The target was a DUF2524 family protein from Bacillaceae, possibly a single domain of it. Its site was largely helical, mixing acidic side chains with hydrophobic patches.

Target sequence: MMAIYKQMDAMLSKVEETIAMARSEWEEGQKLEYYDQEEYSLLQQRINEVEDELSHLLRSTTPQQRVELERAQARLRQMQNAMILGQ

Starting binder, a nanobody: QVQLQESGGGLVQAGDSLRLSCAASGRTDSSWFMGWFRQAPGKEREFVAASRTFDLYADSVKGRFTISRNNAKNTVYLQMNSLKPEDTAVYYCVAATSLTRMMRRVPGEGPYWGQGTQVTVSS

Computed backbone of the complex, before any changes:
Amino acid sequence: MMAIYKQMDAMLSKVEETIAMARSEWEEGQKLEYYDQEEYSLLQQRINEVEDELSHLLRSTTPQQRVELERAQARLRQMQNAMILGQ
Amino acid sequence: QVQLQESGGGLVQAGDSLRLSCAASGRTDSSWFMGWFRQAPGKEREFVAASRTFDLYADSVKGRFTISRNNAKNTVYLQMNSLKPEDTAVYYCVAATSLTRMMRRVPGEGPYWGQGTQVTVSS
């Protein structure tokens, strides 16, 4: 059984890794000036999986604990929106 | 260089399971994506699944196929459950340093492909 603060730290690290990976892959694709729908869907699949895990963890936190998690959620959504608009 | 060797293909009935394996030799490591594409007769090669620190699936196989990986053995596996006749294809192992290189065939190193293993699912 993992302490809640260890779970939060792991979740925050996973969010940052996911954003960095998605940004890197998506920006490289934009430089090629062509759209690949399958790659976009796969990146969204990963982002959605991480967002689902984050949402699940949020349900087991107090309002005070969830401030950092809610900020991370907002950053994931911002990355998703940037990818949608860059289509 | 990277060499990939698939195994585990065969002829099965609809509803059966199969497990594919792909062993890599050469300079791959845990930072590489490893995965599977498939090609049915007369069709283009299509993405099936890929794995690094997380797993990705094509919609058509999600929930039925599970990719897994043993980094110590440099091997990737594809557990295929609830097989359907439309899963009939040659399955290719693939390795690449990025998802972009795996999916877009851009210039540079890789992606690397195995020789393929036939999976046939009869009704």
């Amino acid at each position: 059984m993992m302490a809640i603060y260890k779970q939060m730290d792991a979740m925050l690290s996973k969010v940052e890794e996911t954003i960095a990976m998605a940004r890197s892959e998506w920006e490289e694709g934009q430089k090629l000036e062509y759209y690949d729908q399958e790659e976009y869907s796969l990146l969204q699949q990963r982002i959605n999986e991480v967002e689902d895990e984050l949402s699940h963890l949020l349900r087991s936190t107090t309002p005070q604990q969830r401030v950092e998690l809610e900020r991370a959620q907002a950053r994931l959504r911002q990355m998703q929106n940037a990818m949608i608009l860059g289509q | 260089q990277v060499q990939l060797q698939e195994s585990g293909g065969g002829l099965v009935q609809a509803g059966d399971s199969l497990r594919l394996s792909c062993a890599a030799s050469g300079r791959t490591d845990s930072s590489w994506f490893m995965g599977w594409f498939r090609q049915a007769p007369g069709k283009e090669r299509e993405f099936v699944a890929a794995s690094r620190t997380f797993d990705l699936y094509a919609d058509s196989v999600k929930g039925r196929f599970t990719i897994s990986r043993n980094n110590a053995k440099n091997t990737v596996y594809l557990q295929m459950n609830s097989l359907k006749p439309e899963d009939t294809a040659v399955y290719y192992c693939v390795a690449a340093t990025s998802l972009t290189r795996m999916m877009r065939r851009v210039p540079g190193e890789g992606p690397y492909w195995g020789q393929g293993t036939q999976v046939t699912v009869s009704s």

Numbering is sequential along each chain and follows no antibody scheme. Residues belong to the binder unless marked as the target's. All structures and binding outcomes here were computed, and none was measured.

## Step 1: positions 57 and 100

The substitutions were Y to I at position 57, in CDR2, and T to H at position 100, in CDR3. The Y57 backbone had hydrogen-bonded to target Q45, and T100 to target E25 and E39. In the model, the pair appeared to compromise binding, so the starting design remained the current lead. I57 lost the backbone bond, a possible cost, although H100 reached target L32 and Y34.

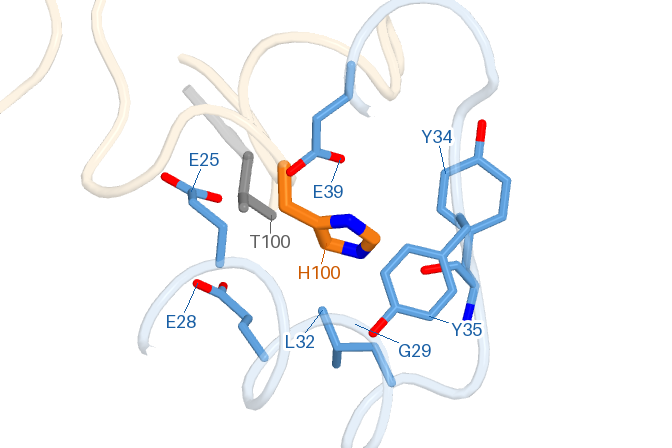
T to H at position 100 near target E25, Y34 and E39, with the old side chain gray, the new orange and the target blue. These views use one predicted model apiece and draw its polar contacts as dashes; the discussion ignores those that don't recur across predictions.

## Step 2: positions 57 and 106

Y to T at position 57 came with V to W at position 106. Y57 had bonded to target Q45, while V106 grazed target L32. This binder was predicted to perform much like the current lead and was not kept. T57 lost the bond and W106 settled against target L32 and Y34, perhaps an even trade.

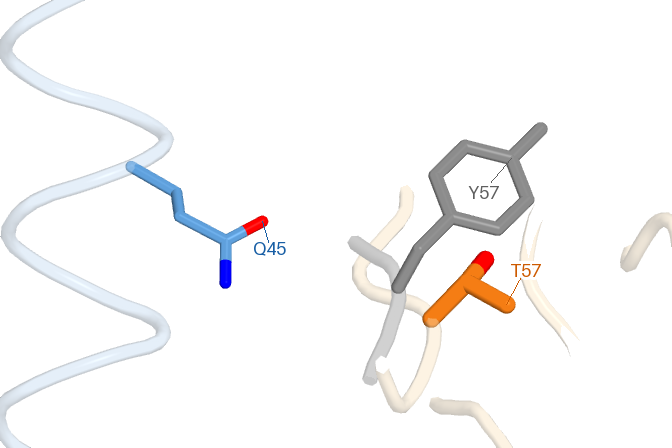
Y to T at position 57 beside target Q45.

## Step 3: positions 56 and 106

Next were L to Y at position 56, which had rested on target L42, and V to I at position 106, which had skimmed target L32. Predicted binding fell sharply. No reliable complex emerged. Since position 106 had accommodated tryptophan, the likelier problem was a bulky, polar-tipped tyrosine disrupting the leucine pairing.

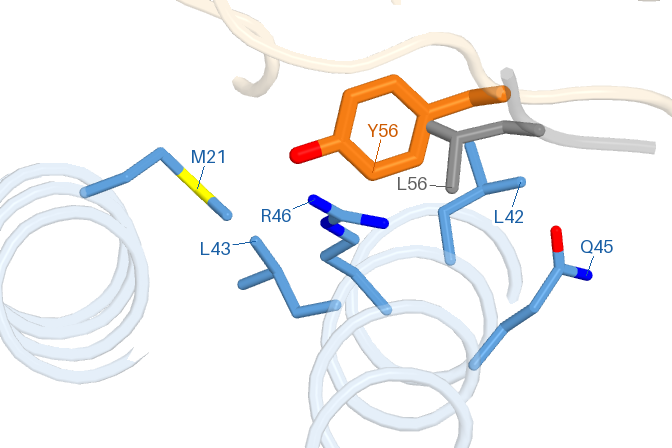
L to Y at position 56 near target L42, Q45 and R46.

## Step 4: positions 57 and 98

Y to T at position 57 was paired with S to G at position 98. Y57 had bonded to target Q45, and S98 had brushed target E25. The computation suggested severely compromised binding, with no dependable pose. T57 had been tolerated in step 2, so suspicion fell on glycine loosening CDR3.

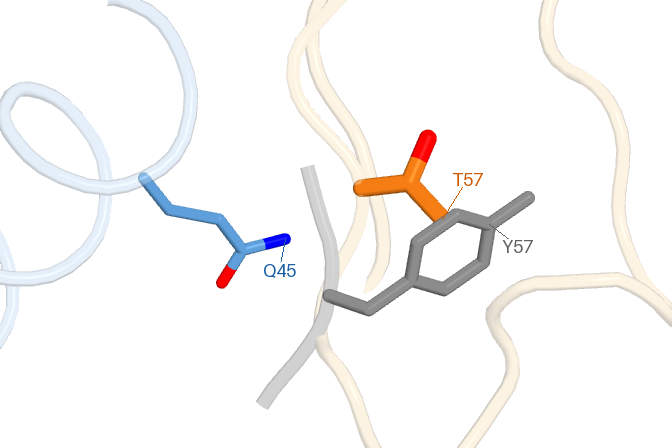
Y to T at position 57, shown with target Q45.

## Step 5: positions 54 and 104

This step combined F to E at position 54 with R to F at position 104. F54 had lain against target M21 and R46, and R104 against target L32 and Y34. The variant was predicted to underperform the current lead badly and could not be placed confidently. Swapping an aromatic contact for a carboxylate near an acidic surface was one plausible cause.

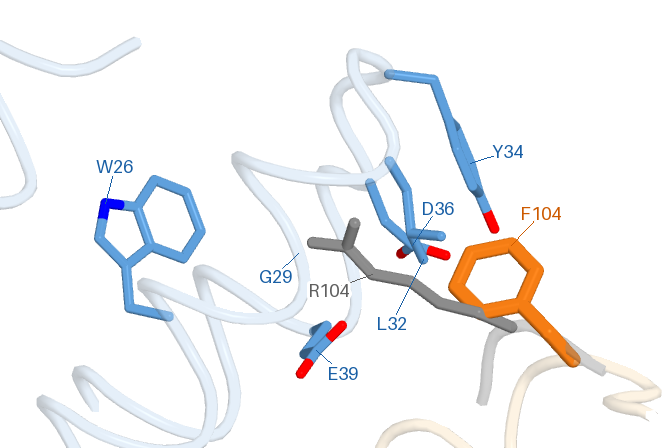
R to F at position 104, overlaid on the earlier pose near target L32 and Y34.

## Step 6: positions 55 and 100

D to Q at position 55 accompanied T to I at position 100. D55 had lacked a stable contact, whereas T100 hydrogen-bonded to target E25 and E39. Modelled binding went up, and this became the current lead. I100 kept a backbone bond to target E25 and nestled against target E28, Y34 and E39, while Q55 grazed target E49. Added packing or reduced negative charge could have helped.

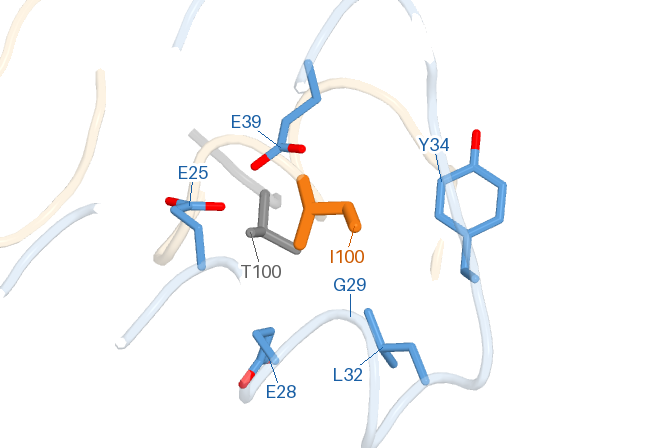
T to I at position 100 among target E25, E28, Y34 and E39.

## Step 7: positions 54 and 98

The substitutions were F to G at position 54 and S to R at position 98. F54 had covered target M21 and R46, and S98 had lightly touched target E25 and E28. Together they appeared to weaken computed binding greatly, leaving the pose uncertain. Losing the ring again may have mattered, or arginine may have crowded CDR3.

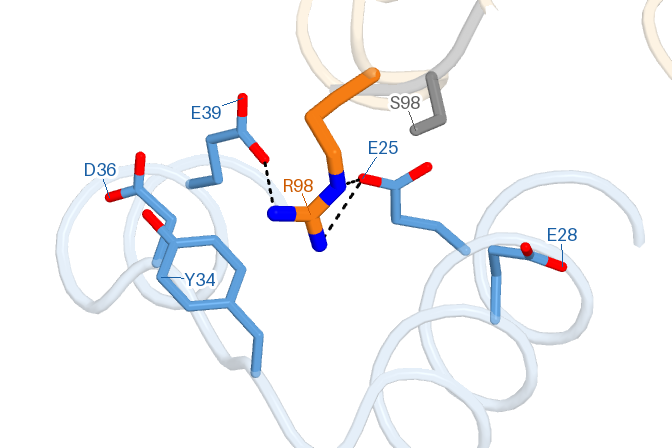
S to R at position 98 near target E25 and E28.

## Step 8: positions 52 and 100

R to F at position 52 joined I to Q at position 100. R52 had just reached target M21, while I100 contacted target E28, Y34 and E39. This binder underperformed the current lead in the prediction. F52 found no lasting partner and Q100 lost target Y34, suggesting that a flexible amide filled the space less well.

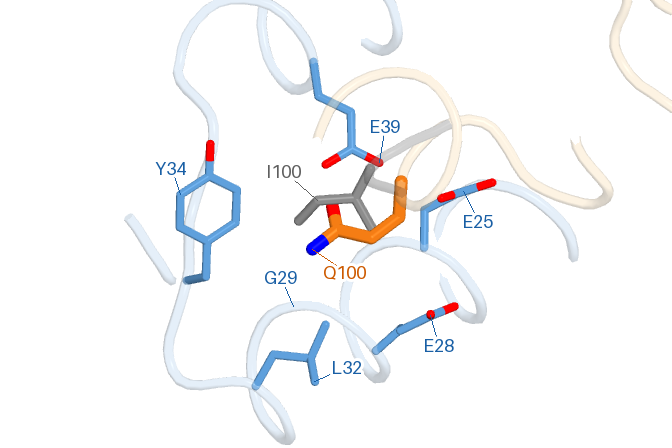
I to Q at position 100 near target E28, Y34 and E39.

## Step 9: positions 101 and 111

CDR3 received R to Y at position 101 and P to S at position 111. R101 had formed a salt bridge with target E28, and P111 had no persistent contact. Predicted binding rose, making this the current lead. Y101 hydrogen-bonded to target E28 and leaned on target L32, while R105 gained a salt bridge to target E38. S111 made no steady contact but might have changed how the loop sat.

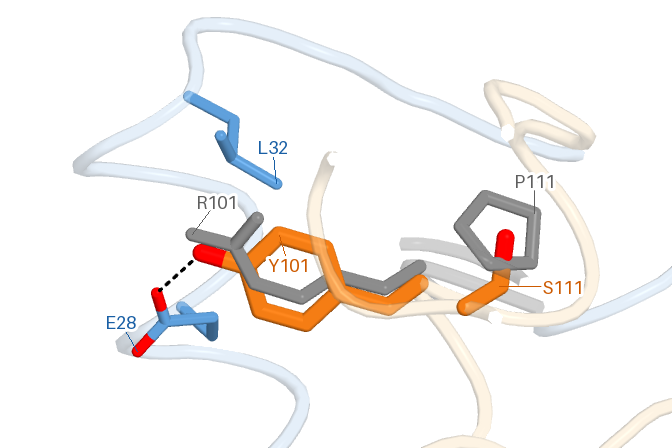
R to Y at position 101 and P to S at position 111, with target E28 and L32.

## Step 10: positions 55 and 100

Q to T at position 55 came with I to Y at position 100. Q55 had skimmed target Q45 and E49, and I100 had sat against target E28, Y34 and E39. The model indicated heavily compromised binding. Y100 reached target L32 as Y101 lost it, hinting at competition between the rings, though the contacts hardly explained so large a drop.

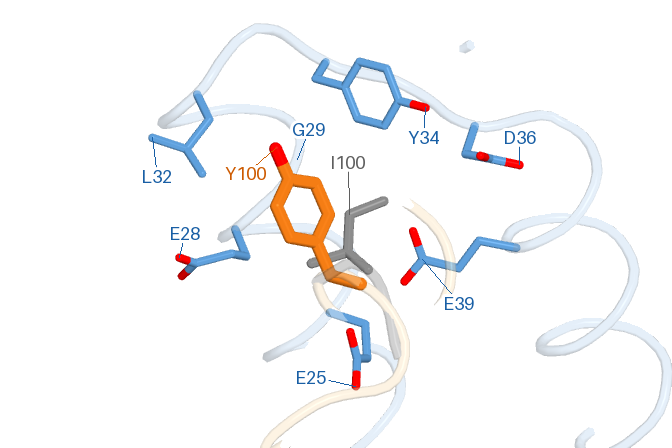
I to Y at position 100 near target L32, Y34 and E39.

## Step 11: positions 57 and 99

Next came Y to L at position 57 and L to A at position 99. Y57 had bonded to target Q45, while L99 nestled among target E39, L42 and L43. The binder was computed to fall far short of the current lead, with no trustworthy pose. Alanine was probably too short for that hydrophobic patch, although L57 may have contributed.

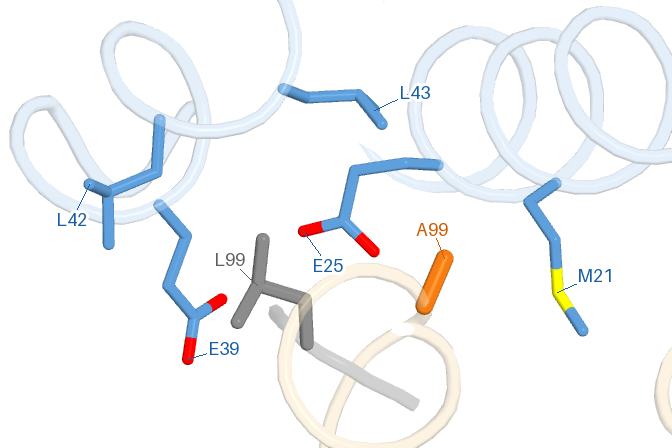
L to A at position 99 near target E39, L42 and L43.

## Step 12: positions 99 and 103

L to H at position 99 was combined with M to N at position 103. Both old residues had touched target E39 and L42, with L99 also meeting target L43. Expected binding dropped steeply, and the model settled on no convincing arrangement. Polar replacements presumably suited the target's leucines poorly.

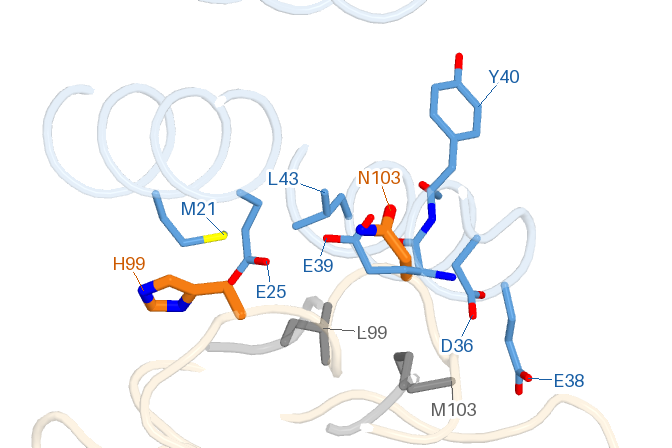
L to H at position 99 and M to N at position 103, overlaid on the earlier pose near target E38, E39 and L43.

## Step 13: positions 100 and 101

I to T at position 100 and Y to R at position 101 restored the starting residues. I100 had contacted target E28, Y34 and E39, and Y101 target E28 and L32. The pair appeared to boost modelled binding and entered the current lead. T100 hydrogen-bonded to target E25 and E39, R101 regained its salt bridge to target E28, and S98 bonded to that glutamate too. These polar groups may have matched the acids better with Q55 and S111 present.

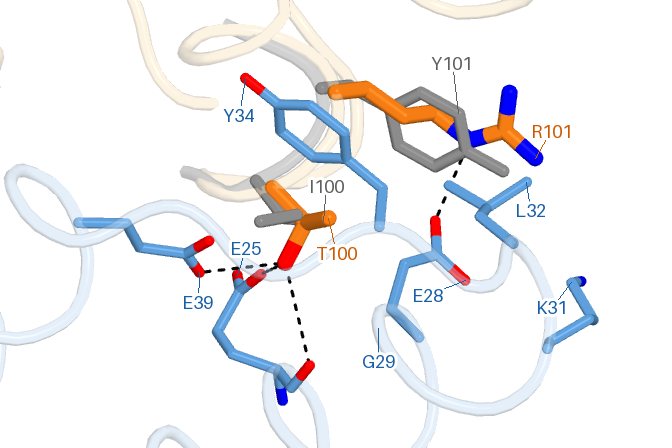
I to T at position 100 and Y to R at position 101, near target E25, E28 and E39.

## Step 14: positions 33 and 99

F to Y at position 33, in CDR1, accompanied L to V at position 99. F33 had grazed target E25, while L99 pressed against target E25, E39 and L43. This binder was predicted to underperform the current lead. V99 no longer reached target L43 and M103 lost target L42, consistent with a need for leucine's length.

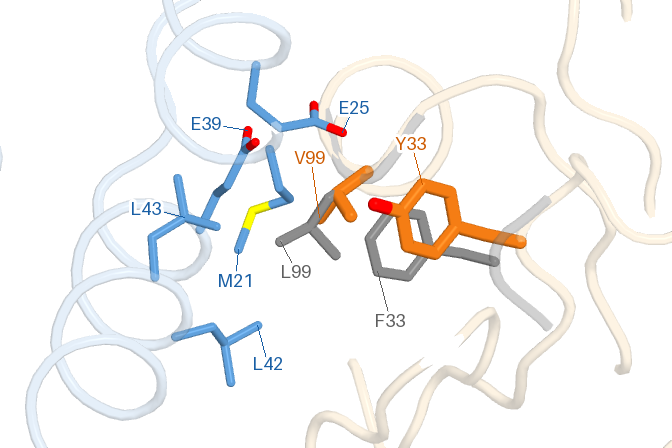
L to V at position 99 and F to Y at position 33, near target M21, E25 and L43.

## Step 15: positions 28 and 55

The substitutions were T to I at position 28 and Q to D at position 55, where neither old residue had a stable contact. Predicted binding stayed about level, and the current lead was retained. I28 found no steady partner and D55 only brushed target Q45 and E49, suggesting that charge at position 55 mattered little.

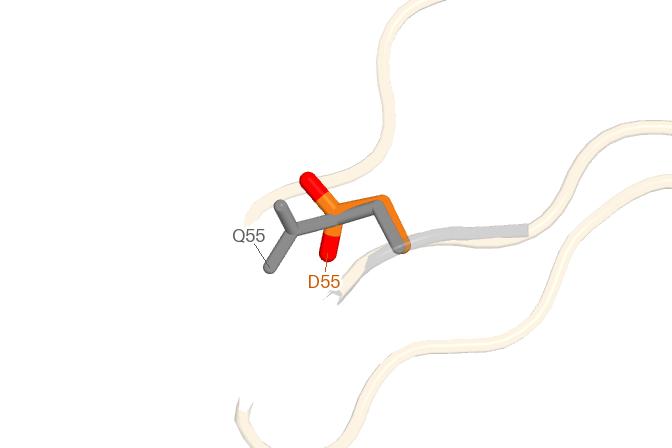
Q to D at position 55, with no target residue close enough to draw.

## Step 16: positions 52 and 103

R to W at position 52 joined M to V at position 103. R52 had skimmed target M21, and M103 had stretched across target D36, E38, E39 and L42. The pair appeared to compromise computed binding. W52 engaged target E17 and M21, but V103 lost target E38 and L42, and R105 lost a salt bridge to target D36. Those losses may have outweighed the gains.

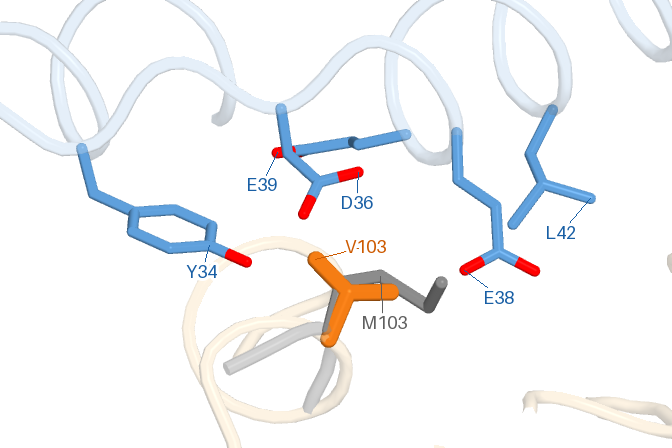
M to V at position 103 near target D36, E38, E39 and L42.

## Step 17: positions 57 and 104

Y to R at position 57 came with R to L at position 104. The Y57 backbone had bonded to target Q45, and R104 had rested on target Y34. This binder performed like the current lead in the model and was not adopted. Both contacts survived, probably because neither required the original side chain's polar end.

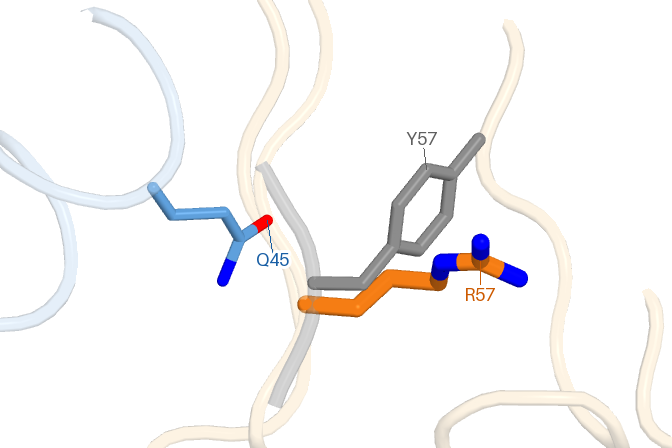
Y to R at position 57 beside target Q45.

## The resulting design

The best design came from step 13: QVQLQESGGGLVQAGDSLRLSCAASGRTDSSWFMGWFRQAPGKEREFVAASRTFQLYADSVKGRFTISRNNAKNTVYLQMNSLKPEDTAVYYCVAATSLTRMMRRVPGEGSYWGQGTQVTVSS

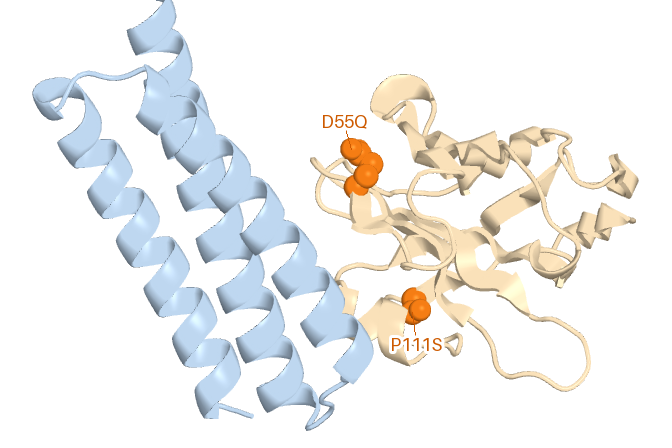
The final complex, with the target pale blue, the binder pale orange and side chains differing from the start as orange spheres.

It was predicted to bind far better than the start, yet differed only by D to Q at position 55 and P to S at position 111. Neither residue touched the target steadily, so their contacts did not explain the gain. Step 15 pointed toward an indirect effect of S111, which was never tested alone.

The predictions favored hydrophobic side chains on the target's nonpolar patches: F47 and L56 on target L42, aromatic F54 on target M21, L99 reaching target L43, and long M103 extending to target L42. Around these, they favored small hydroxyl groups at positions 98 and 100 and arginines at 101 and 105, facing target E25, E28, D36, E38 and E39. Position 57 contributed a backbone bond, and position 104 needed only to rest on target Y34.

Because substitutions came in pairs, individual preferences remained inferences. The predictions disfavored designs that removed the F54 ring, enlarged L56, shortened L99 or M103 or made them polar, placed glycine or arginine at 98, or put histidine, glutamine or tyrosine at 100.